# Reading the interface of a minibinder to a MarR-type protein

The target, an HTH marR-type domain-containing protein: MEQKKIAQLIQRYADVYLMLEKKVSSMITEKLDKELTLDQYYSLRYINLHPGCTSTDLANVCNVNKSAVTSMTNRLFTKNYIVREHDQADRRNVHLYVTPEGKDVVSRMEKQLQGLVRSYFEKLEEKEMESFIQTYEKIYQVIIEEEAQSTNESNHKG

The starting design, a 73-residue minibinder: SEELEKVKKMIEFEPYKSPSEAMKFVQNTDDKKELIELAKQVFDQIKKSGDSFFVFRLLFLVLFILLQIFKLS

Predicted structure:
């Protein structure tokens, strides 16, 4: 593949990707922002999967500062999506749990996100989907072969 | 690099922002070996993750990483 064509493909892909991210963000804001933002959803989902986790655990997982996590968990608490329990041994340790209302909103948003993904693939013809999967499999093989060639070149020159 | 390790950690633990942050890293990197390493991390996450929305975004990211590897080749 020529370098000029590759550069054009990269530019086209970057443009489509940015428009797709904006569209997804807009759909989430319009439809789902009335209940949860996407970062609130992933935080609540983490707590649901790890009952009893702390704000520190959540900050580490999300790679954000403690202030951002505190603000977000306060919003979840105000909406009655989580409860806070102080550790009896150390009251400074606050453990987080999802309420039944929180579990319900996580389930609804998960279904909406799955539906979004499904709607994108449903607009493709079967041949287009098969070509996409075949391209994905080729990408995997190219990367594995590039790694193997890089290792062999180092050994041969050594 | 330090930036590569930060992005790899985000891909493993932060499913909301990490695809976009990885995209920025890929656009600003001219090191083919780092791109291969990131692609391996992304493929590992695609296999492990039960989050279909995150996986969907990662599939587009891996295609972009490949195109950048080809550009540098």
């Amino acid at each position: 593949m020529e370098q000029k064509k590759i550069a054009q493909l990269i530019q086209r892909y970057a443009d489509v990707y940015l428009m797709l991210e904006k569209k997804v963000s807009s759909m989430i804001t319009e439809k789902l922002d009335k209940e949860l933002t996407l970062d609130q959803y992933y935080s609540l989902r983490y707590i649901n999967l790890h009952p009893g986790c702390t704000s520190t655990d959540l900050a580490n997982v999300c790679n954000v500062n403690k202030s951002a996590v505190t603000s977000m968990t306060n919003r979840l608490f105000t909406k009655n999506y989580i409860v806070r329990e102080h550790d009896q041994a150390d009251r400074r340790n606050v453990h987080l749990y999802v309420t039944p209302e929180g579990k319900d909103v996580v389930s609804r948003m998960e279904k909406q996100l799955q539906g979004l993904v499904r709607s994108y693939f449903e607009k493709l013809e079967e041949k287009e989907m098969e070509s996409f999967i075949q391209t994905y499999e080729k990408i995997y093989q190219v990367i594995i072969e590039e790694e193997a060639q890089s290792t062999n070149e180092s050994n041969h020159k050594g | 690099s330090e930036e590569l390790e930060k992005v790899k950690k985000m891909i493993e633990f932060e499913p909301y922002k990490s695809p976009s942050e990885a995209m920025k890293f890929v656009q600003n990197t001219d090191d083919k070996k780092e791109l291969i390493e990131l692609a391996k991390q992304v493929f590992d996450q695609i296999k492990k993750s039960g989050d279909s929305f995150f996986v969907f975004r990662l599939l587009f990211l891996v295609l972009f990483i490949l195109l950048q590897i080809f550009k540098l080749s």

The site is mostly helical. Binder helices 3 and 4 meet a largely hydrophobic surface that includes target Ile10, Tyr13, Val117, Tyr136 and Ile139, while the loop after binder helix 1 reaches target Tyr42 and Cys62. All structures and binding effects here are computed, not measured. Each variant is built on and compared with the incumbent, the best design so far.

## P15V/S73T

What follows from valine in the binder's first loop and threonine at its C-terminus?

Prediction: The variant ranks higher and becomes the incumbent. Pro15 lay against target Tyr42, whereas Val15 meets target Tyr46, Val61 and Cys62, a plausible home for a nonpolar branch. Binder Glu14 gains a salt bridge to target Arg45, while Thr73 stays peripheral.

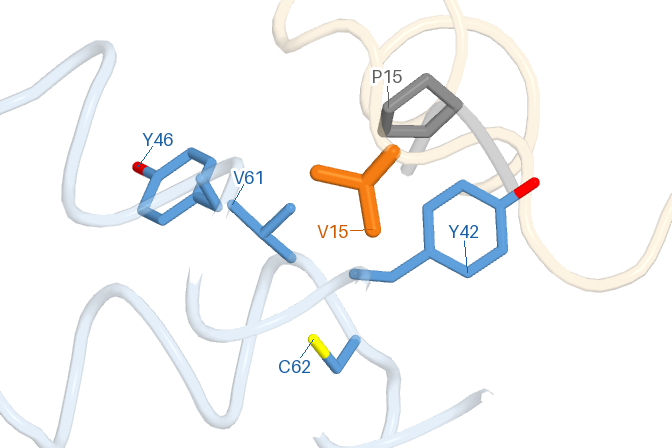
P15V, with the old side chain gray, the new one orange, and target Tyr42, Tyr46, Val61 and Cys62 blue. Throughout, dashed lines are the polar contacts of just the one model drawn; the description keeps to bonds found in a majority of the models.

## V15S/Q68K

What if that loop position turns polar and helix 4 gains a lysine?

Prediction: The rank is about the same, so the incumbent stays. Ser15 gives up packing against target Tyr46 and Cys62 but hydrogen-bonds to the Val61 backbone, perhaps an even trade. Binder position 68 has little contact either way.

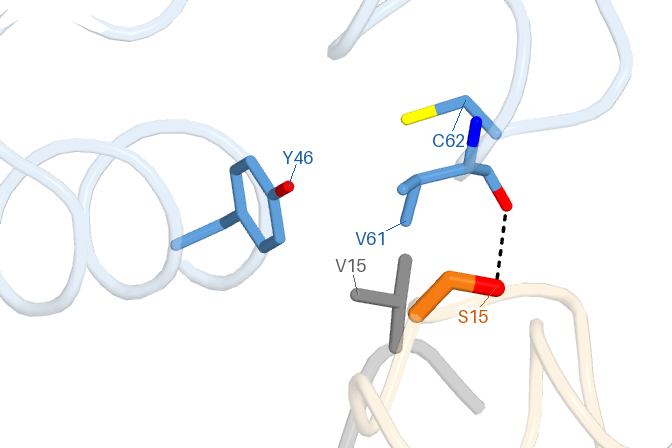
V15S beside target Tyr46, Val61 and Cys62.

## E14R/R57Y

How do a charge reversal in the first loop and a tyrosine in helix 4 fare?

Prediction: The modelled interaction gets far weaker. Binder Glu14 and Arg57 formed salt bridges with target Arg45 and Glu21, respectively. Losing those pairings may be responsible, but the variant cannot be placed reliably.

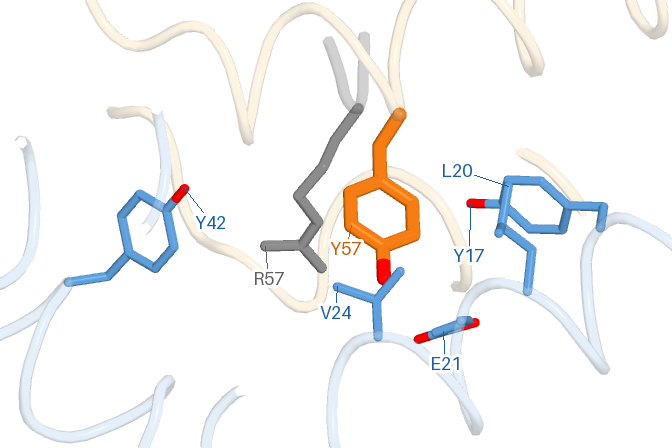
R57Y near target Glu21, Val24 and Tyr42.

## L63A/I69V

What does shortening two hydrophobic side chains in helix 4 do?

Prediction: Expected binding hardly changes, and neither edit is kept. Ala63 retains target Tyr13 but loses Tyr136, and Val69 lets go of target Ile143. New contacts elsewhere may compensate.

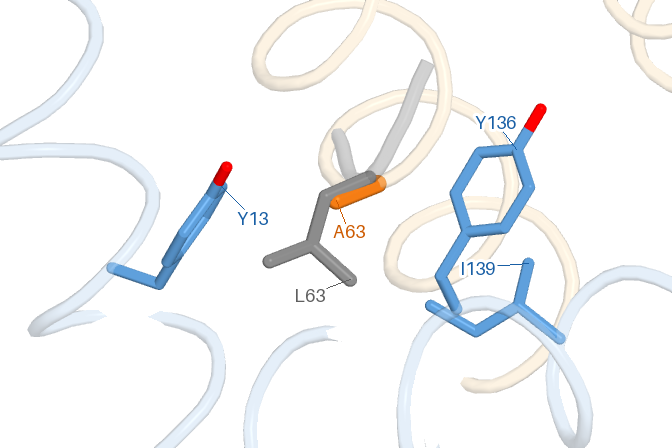
L63A with target Tyr13, Tyr136 and Ile139.

## Y16F/D51Y

What happens when one binder loop loses a hydroxyl and another exchanges an acid for a ring?

Prediction: The variant ranks lower. Phe16 cannot keep the hydrogen bond to target Tyr17 and rests against Tyr42 instead. Tyr51 forfeits the salt bridge to target Arg45, and the binder shifts. Either polar loss could matter.

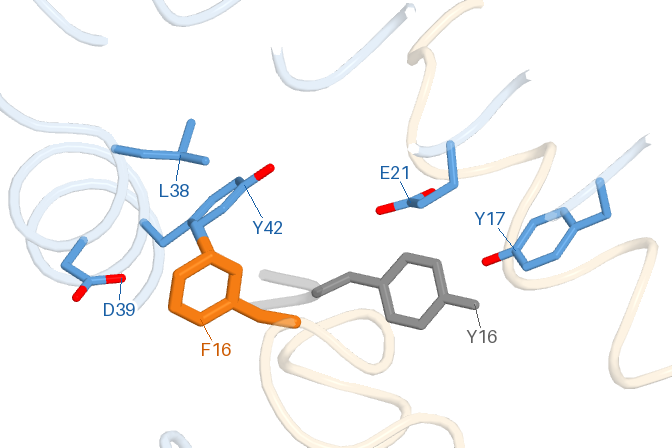
Y16F among target Tyr17, Leu38, Asp39 and Tyr42.

## E21D/F56Y

How does the binder respond to a shorter acid in helix 2 and an added hydroxyl in helix 4?

Prediction: It is expected to bind more weakly. Phe56 touched target Val117, Tyr120 and Phe121, while Tyr56 keeps only the last. Binder position 21 remains marginal, suggesting that the hydroxyl suits this hydrophobic patch poorly.

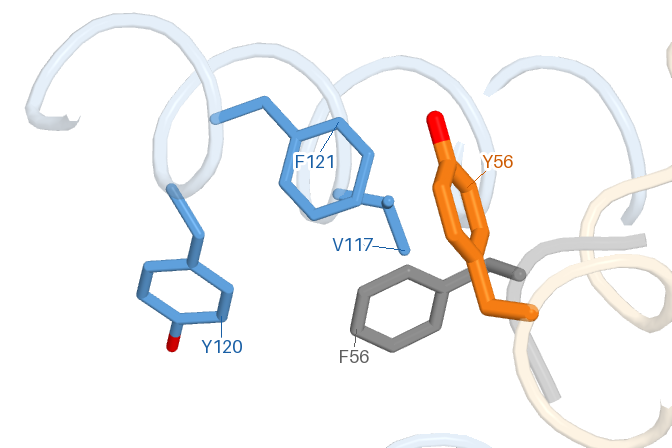
F56Y against target Val117, Tyr120 and Phe121.

## E14K/E21Q/S52N

What comes of lysine in the first loop, with amides in helices 2 and 4?

Prediction: The design ranks lower. Its placement is uncertain, so the new contacts are unknown. Binder Glu21 and Ser52 only grazed the target, making the loss of Glu14's pairing with target Arg45 the likeliest cause.

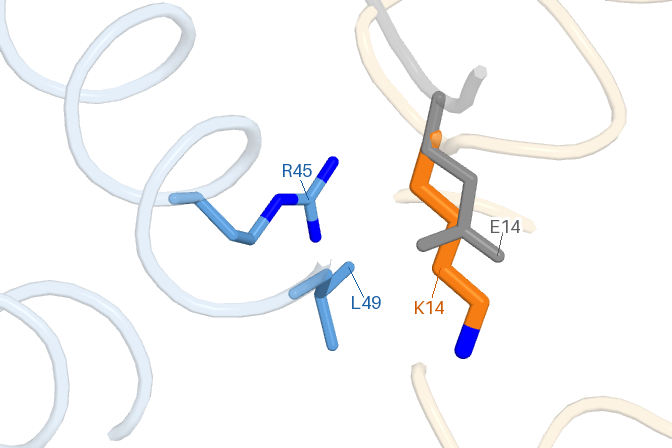
E14K near target Arg45 and Leu49.

## K40V/F54A/F70K

What if helix 3 gains a valine while helix 4 sheds two rings?

Prediction: The rank holds roughly level, and the incumbent stands. Val40 loses target Tyr140, and Lys70 merely brushes target Ile6, where Phe70 had packed. Binder Phe54 was already marginal. The binder repositions, possibly absorbing these losses.

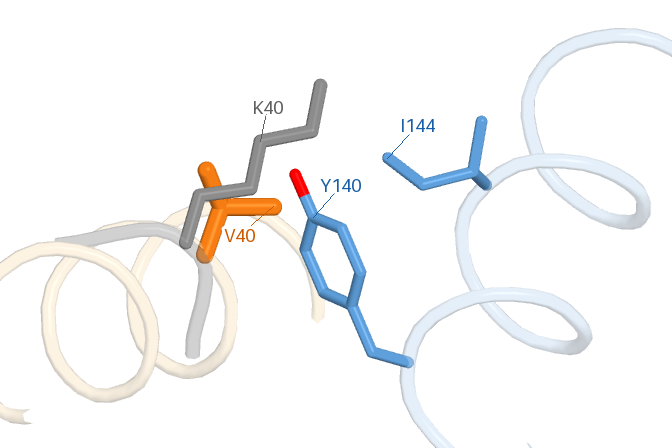
K40V beside target Tyr140 and Ile144.

## F60M/F64V

How do methionine and valine compare with phenylalanines in the middle of helix 4?

Prediction: The modelled interaction gets weaker. Phe60 contacted target Tyr13, Tyr17 and Leu20, and Phe64 met target Tyr13, Ala14 and Tyr17. Broad rings probably cover these tyrosines better, though the variant yields no dependable arrangement to inspect.

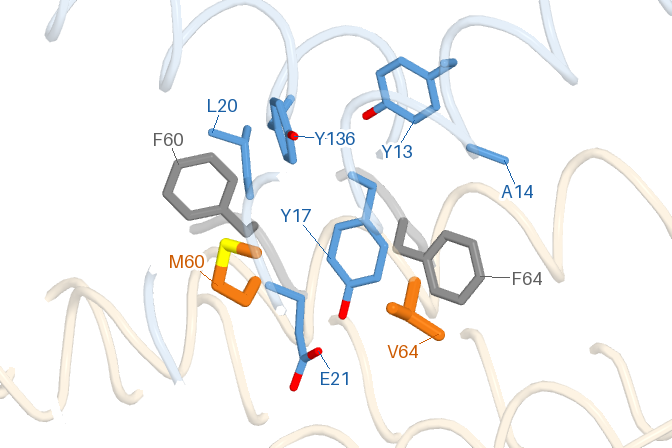
F60M/F64V with target Tyr13, Ala14, Tyr17 and Leu20.

## K17S/F70L

What do serine in helix 2 and leucine late in helix 4 bring?

Prediction: Computed binding is about the same, and the edits are dropped. Lys17's salt bridge to target Asp39 becomes a serine hydrogen bond, which may substitute for it. Leu70 loses target Ile6 at no evident cost.

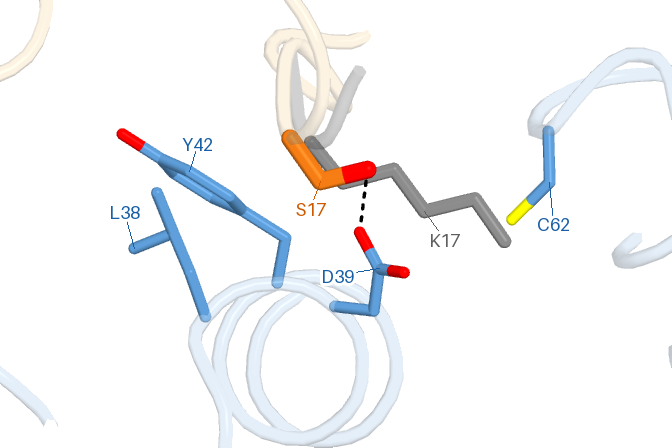
K17S near target Asp39 and Tyr42.

## F13H/L63F

What results from histidine in helix 1 and another phenylalanine in helix 4?

Prediction: The variant is predicted to bind far more tightly and becomes the incumbent. Phe63 keeps target Tyr13 and exchanges Tyr136 for Ile139, perhaps filling the space between target helices better. His13 retains target Tyr46 and Val61 but loses His50. The binder also shifts, bringing its Tyr16 onto target Leu38, Asp39 and Tyr42, and neither edit can take sole credit.

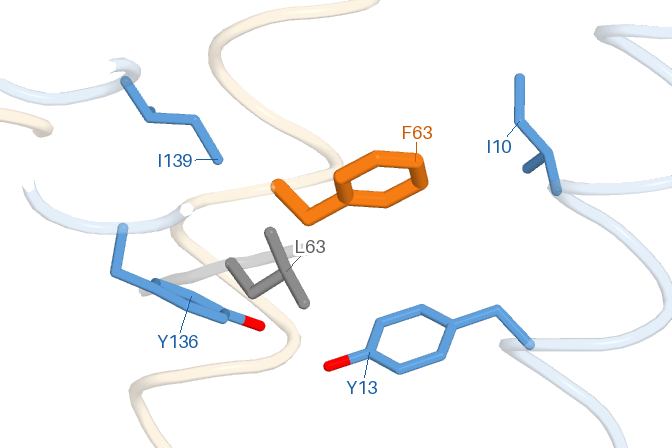
L63F among target Ile10, Tyr13, Tyr136 and Ile139.

## K17R/L66Y/K71Y

How does arginine in helix 2 combine with two tyrosines in helix 4?

Prediction: The modelled interaction gets stronger, and all three edits carry forward. Lys71 only skimmed target Gln3, whereas Tyr71 makes a backbone hydrogen bond to it and covers target Ile6, Ala7 and Ile10, a plausible source of the gain. Arg17 adds a hydrogen bond to the target's Cys62 backbone. Tyr66 keeps leucine's partners, target Ile139 and Val142.

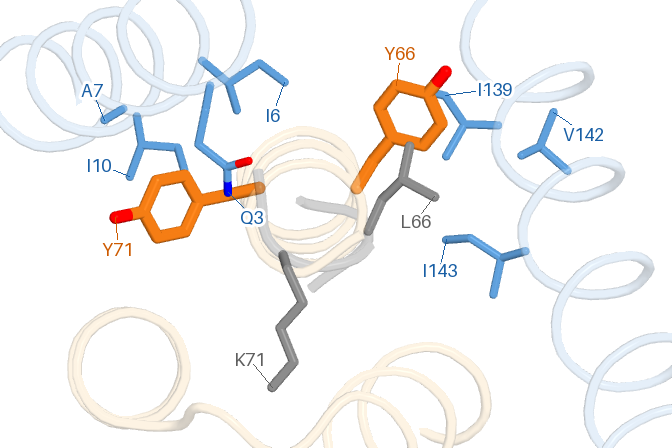
L66Y/K71Y with target Gln3, Ile6, Ile10, Ile139 and Val142.

## H13M/I46Y

What about methionine in helix 1 and tyrosine in helix 3?

Prediction: The variant ranks far lower. Met13 still meets target Tyr46 and Val61, and the binder's new Tyr46 still meets target Tyr136. Some packing disappears elsewhere, but the contacts do not explain so large a drop.

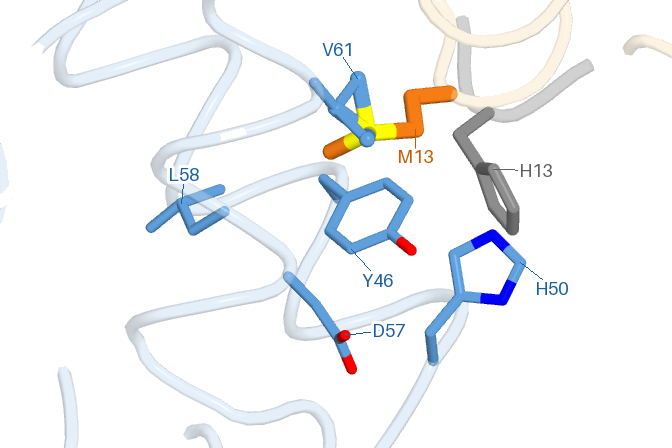
H13M beside target Tyr46, His50 and Val61.

## R57H/L67K

What if helix 4 gives up a positive charge at one position and gains one at another?

Prediction: Binding is expected to weaken. His57 replaces the salt bridge to target Glu21 with a hydrogen bond to Tyr17. Lys67 loses target Leu9 and brings charge beside nonpolar Ile10. Both changes could be costly.

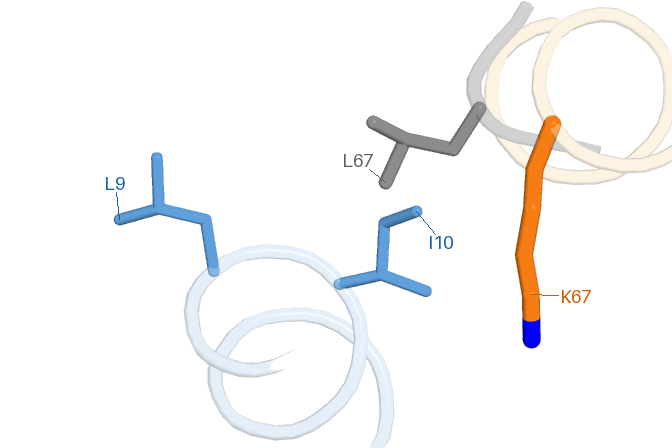
L67K against target Leu9 and Ile10.

## A39R/V62I

How do larger side chains at these positions in helices 3 and 4 fare?

Prediction: The modelled interaction gets much weaker. Ala39 sat against target Ile143 and Val62 against target Tyr136, yet neither replacement holds a steady contact. These spots may lack room for extra bulk.

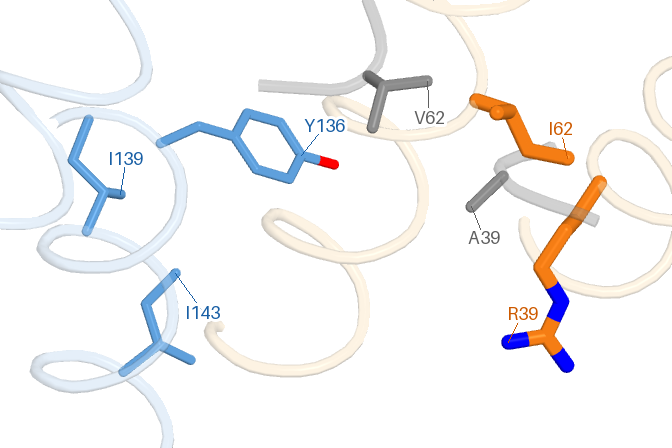
A39R/V62I near target Tyr136, Ile139 and Ile143.

## R17S/F43Q

What do neutral polar residues in helices 2 and 3 do here?

Prediction: The design ranks far lower. Phe43 spanned target Tyr136, Tyr140 and Ile143, while Gln43 only hydrogen-bonds to the first. Ser17 bonds to target Asp39 in place of the Cys62 backbone. Serine was tolerated there earlier, which points tentatively to the lost ring.

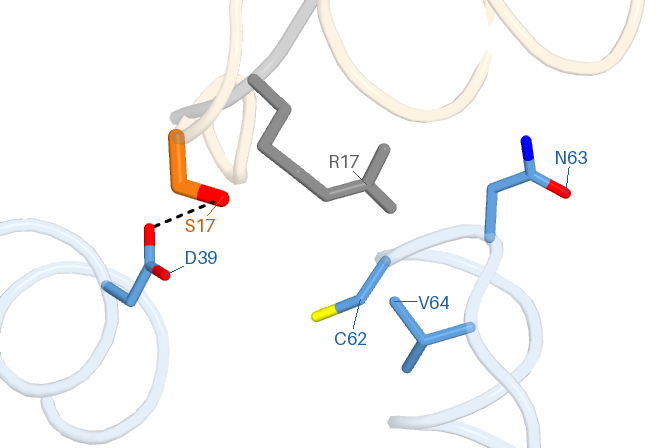
R17S with target Asp39 and Cys62.

## F54A/F63W

What happens when one helix 4 ring is removed and another enlarged?

Prediction: The variant is predicted to bind more weakly. Trp63 keeps target Tyr13 and Ile139 and adds Thr135, but binder Ile36 and Ile69 leave target Ile143. Binder position 54 remains marginal, so tryptophan's bulk may be disturbing the fit.

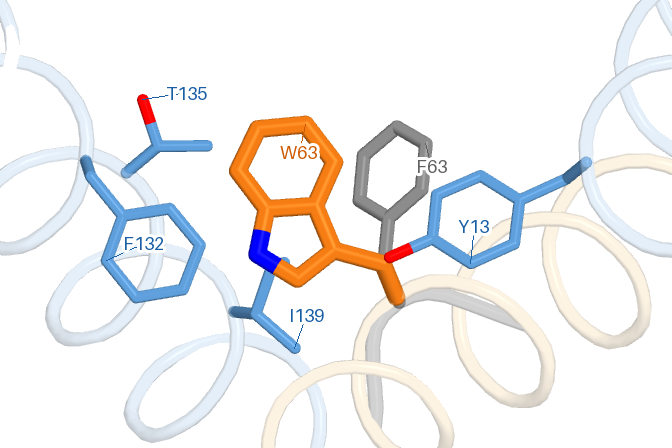
F63W among target Tyr13, Phe132, Thr135 and Ile139.

## F53Y/L59F

How does helix 4 take an added hydroxyl and an added ring?

Prediction: The variant ranks higher and takes over as incumbent. Phe59 keeps target Phe132 and Tyr136, aromatic partners that may suit a ring. Tyr53 retains target Val24, Tyr42, Leu113 and Val117 but loses Ile28 and Leu38. Nearby, binder Asp51 gains a hydrogen bond to target Tyr41, so the benefit may be partly indirect.

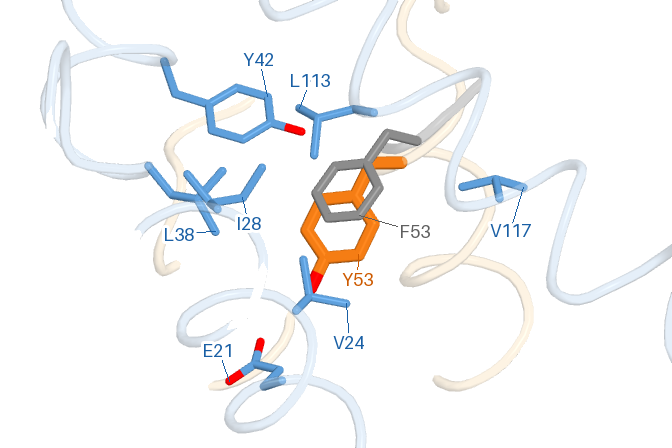
F53Y with target Val24, Tyr42, Leu113 and Val117.

## Y16F/F60Y/F63L

What if the first loop loses a hydroxyl while helix 4 gains one and returns to leucine at 63?

Prediction: The modelled interaction gets far weaker. Phe16 loses target Leu38, Asp39 and Tyr42. Tyr60 hydrogen-bonds to the target backbone at Tyr13 and Ala14 but leaves Leu20, and Leu63 loses target Thr135. The three effects cannot be separated.

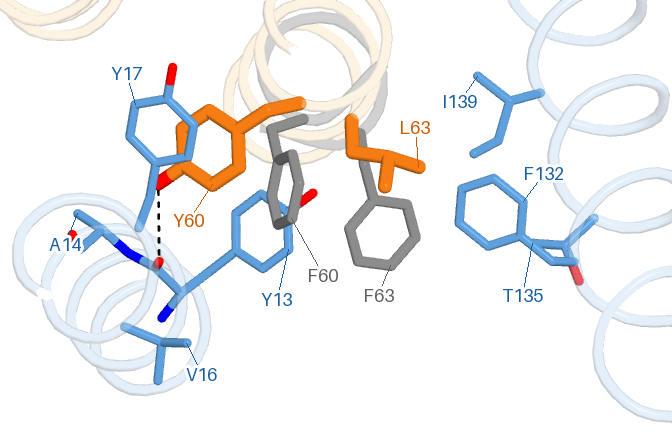
F60Y/F63L near target Tyr13, Ala14, Tyr17, Thr135 and Ile139.

## What this target wants

The overall best design carries F13H/P15V/K17R/F53Y/L59F/L63F/L66Y/K71Y/S73T. It ranks far above the start, and its interface is confidently predicted.

Its sequence: SEELEKVKKMIEHEVYRSPSEAMKFVQNTDDKKELIELAKQVFDQIKKSGDSYFVFRLFFLVFFIYLQIFYLT

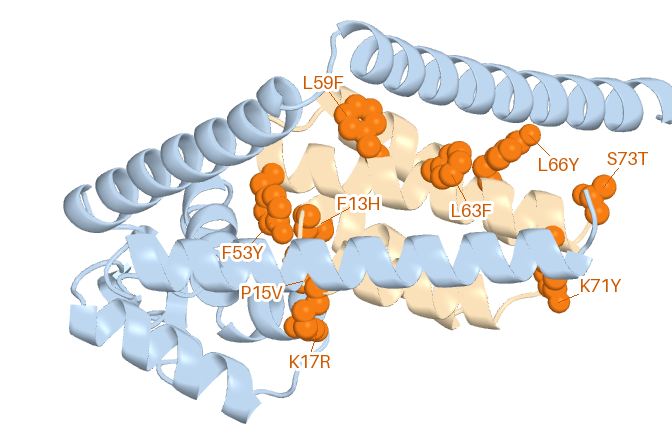
The final complex, with the target pale blue, the binder pale orange and side chains that differ from the start as orange spheres.

The predictions favor an aromatic face along binder helix 4, although edits came in groups and individual preferences are inferred. Binder Tyr53 and Phe56 cover the patch around target Val117, and binder Phe59 meets target Phe132 and Tyr136. Binder Phe60, Phe63 and Phe64 gather around target Tyr13, while binder Leu67 and Tyr71 extend the packing to target Ile10. On binder helix 3, a small Ala39 and an aromatic Phe43 appear to suit target Ile143.

Around this core, the predictions favor acids at binder positions 14 and 51 facing target Arg45, and arginine at 57 facing target Glu21. They also favor keeping binder His13 and Tyr16. Binder positions 54, 68 and 70 look more tolerant.

The changes to avoid in the binder, on these predictions, are positive charge at 14, 39 or 67, extra bulk at 46 or 62, tryptophan at 63, hydroxyls on the rings at 56 or 60, and removal of the rings at 43, 60 or 64.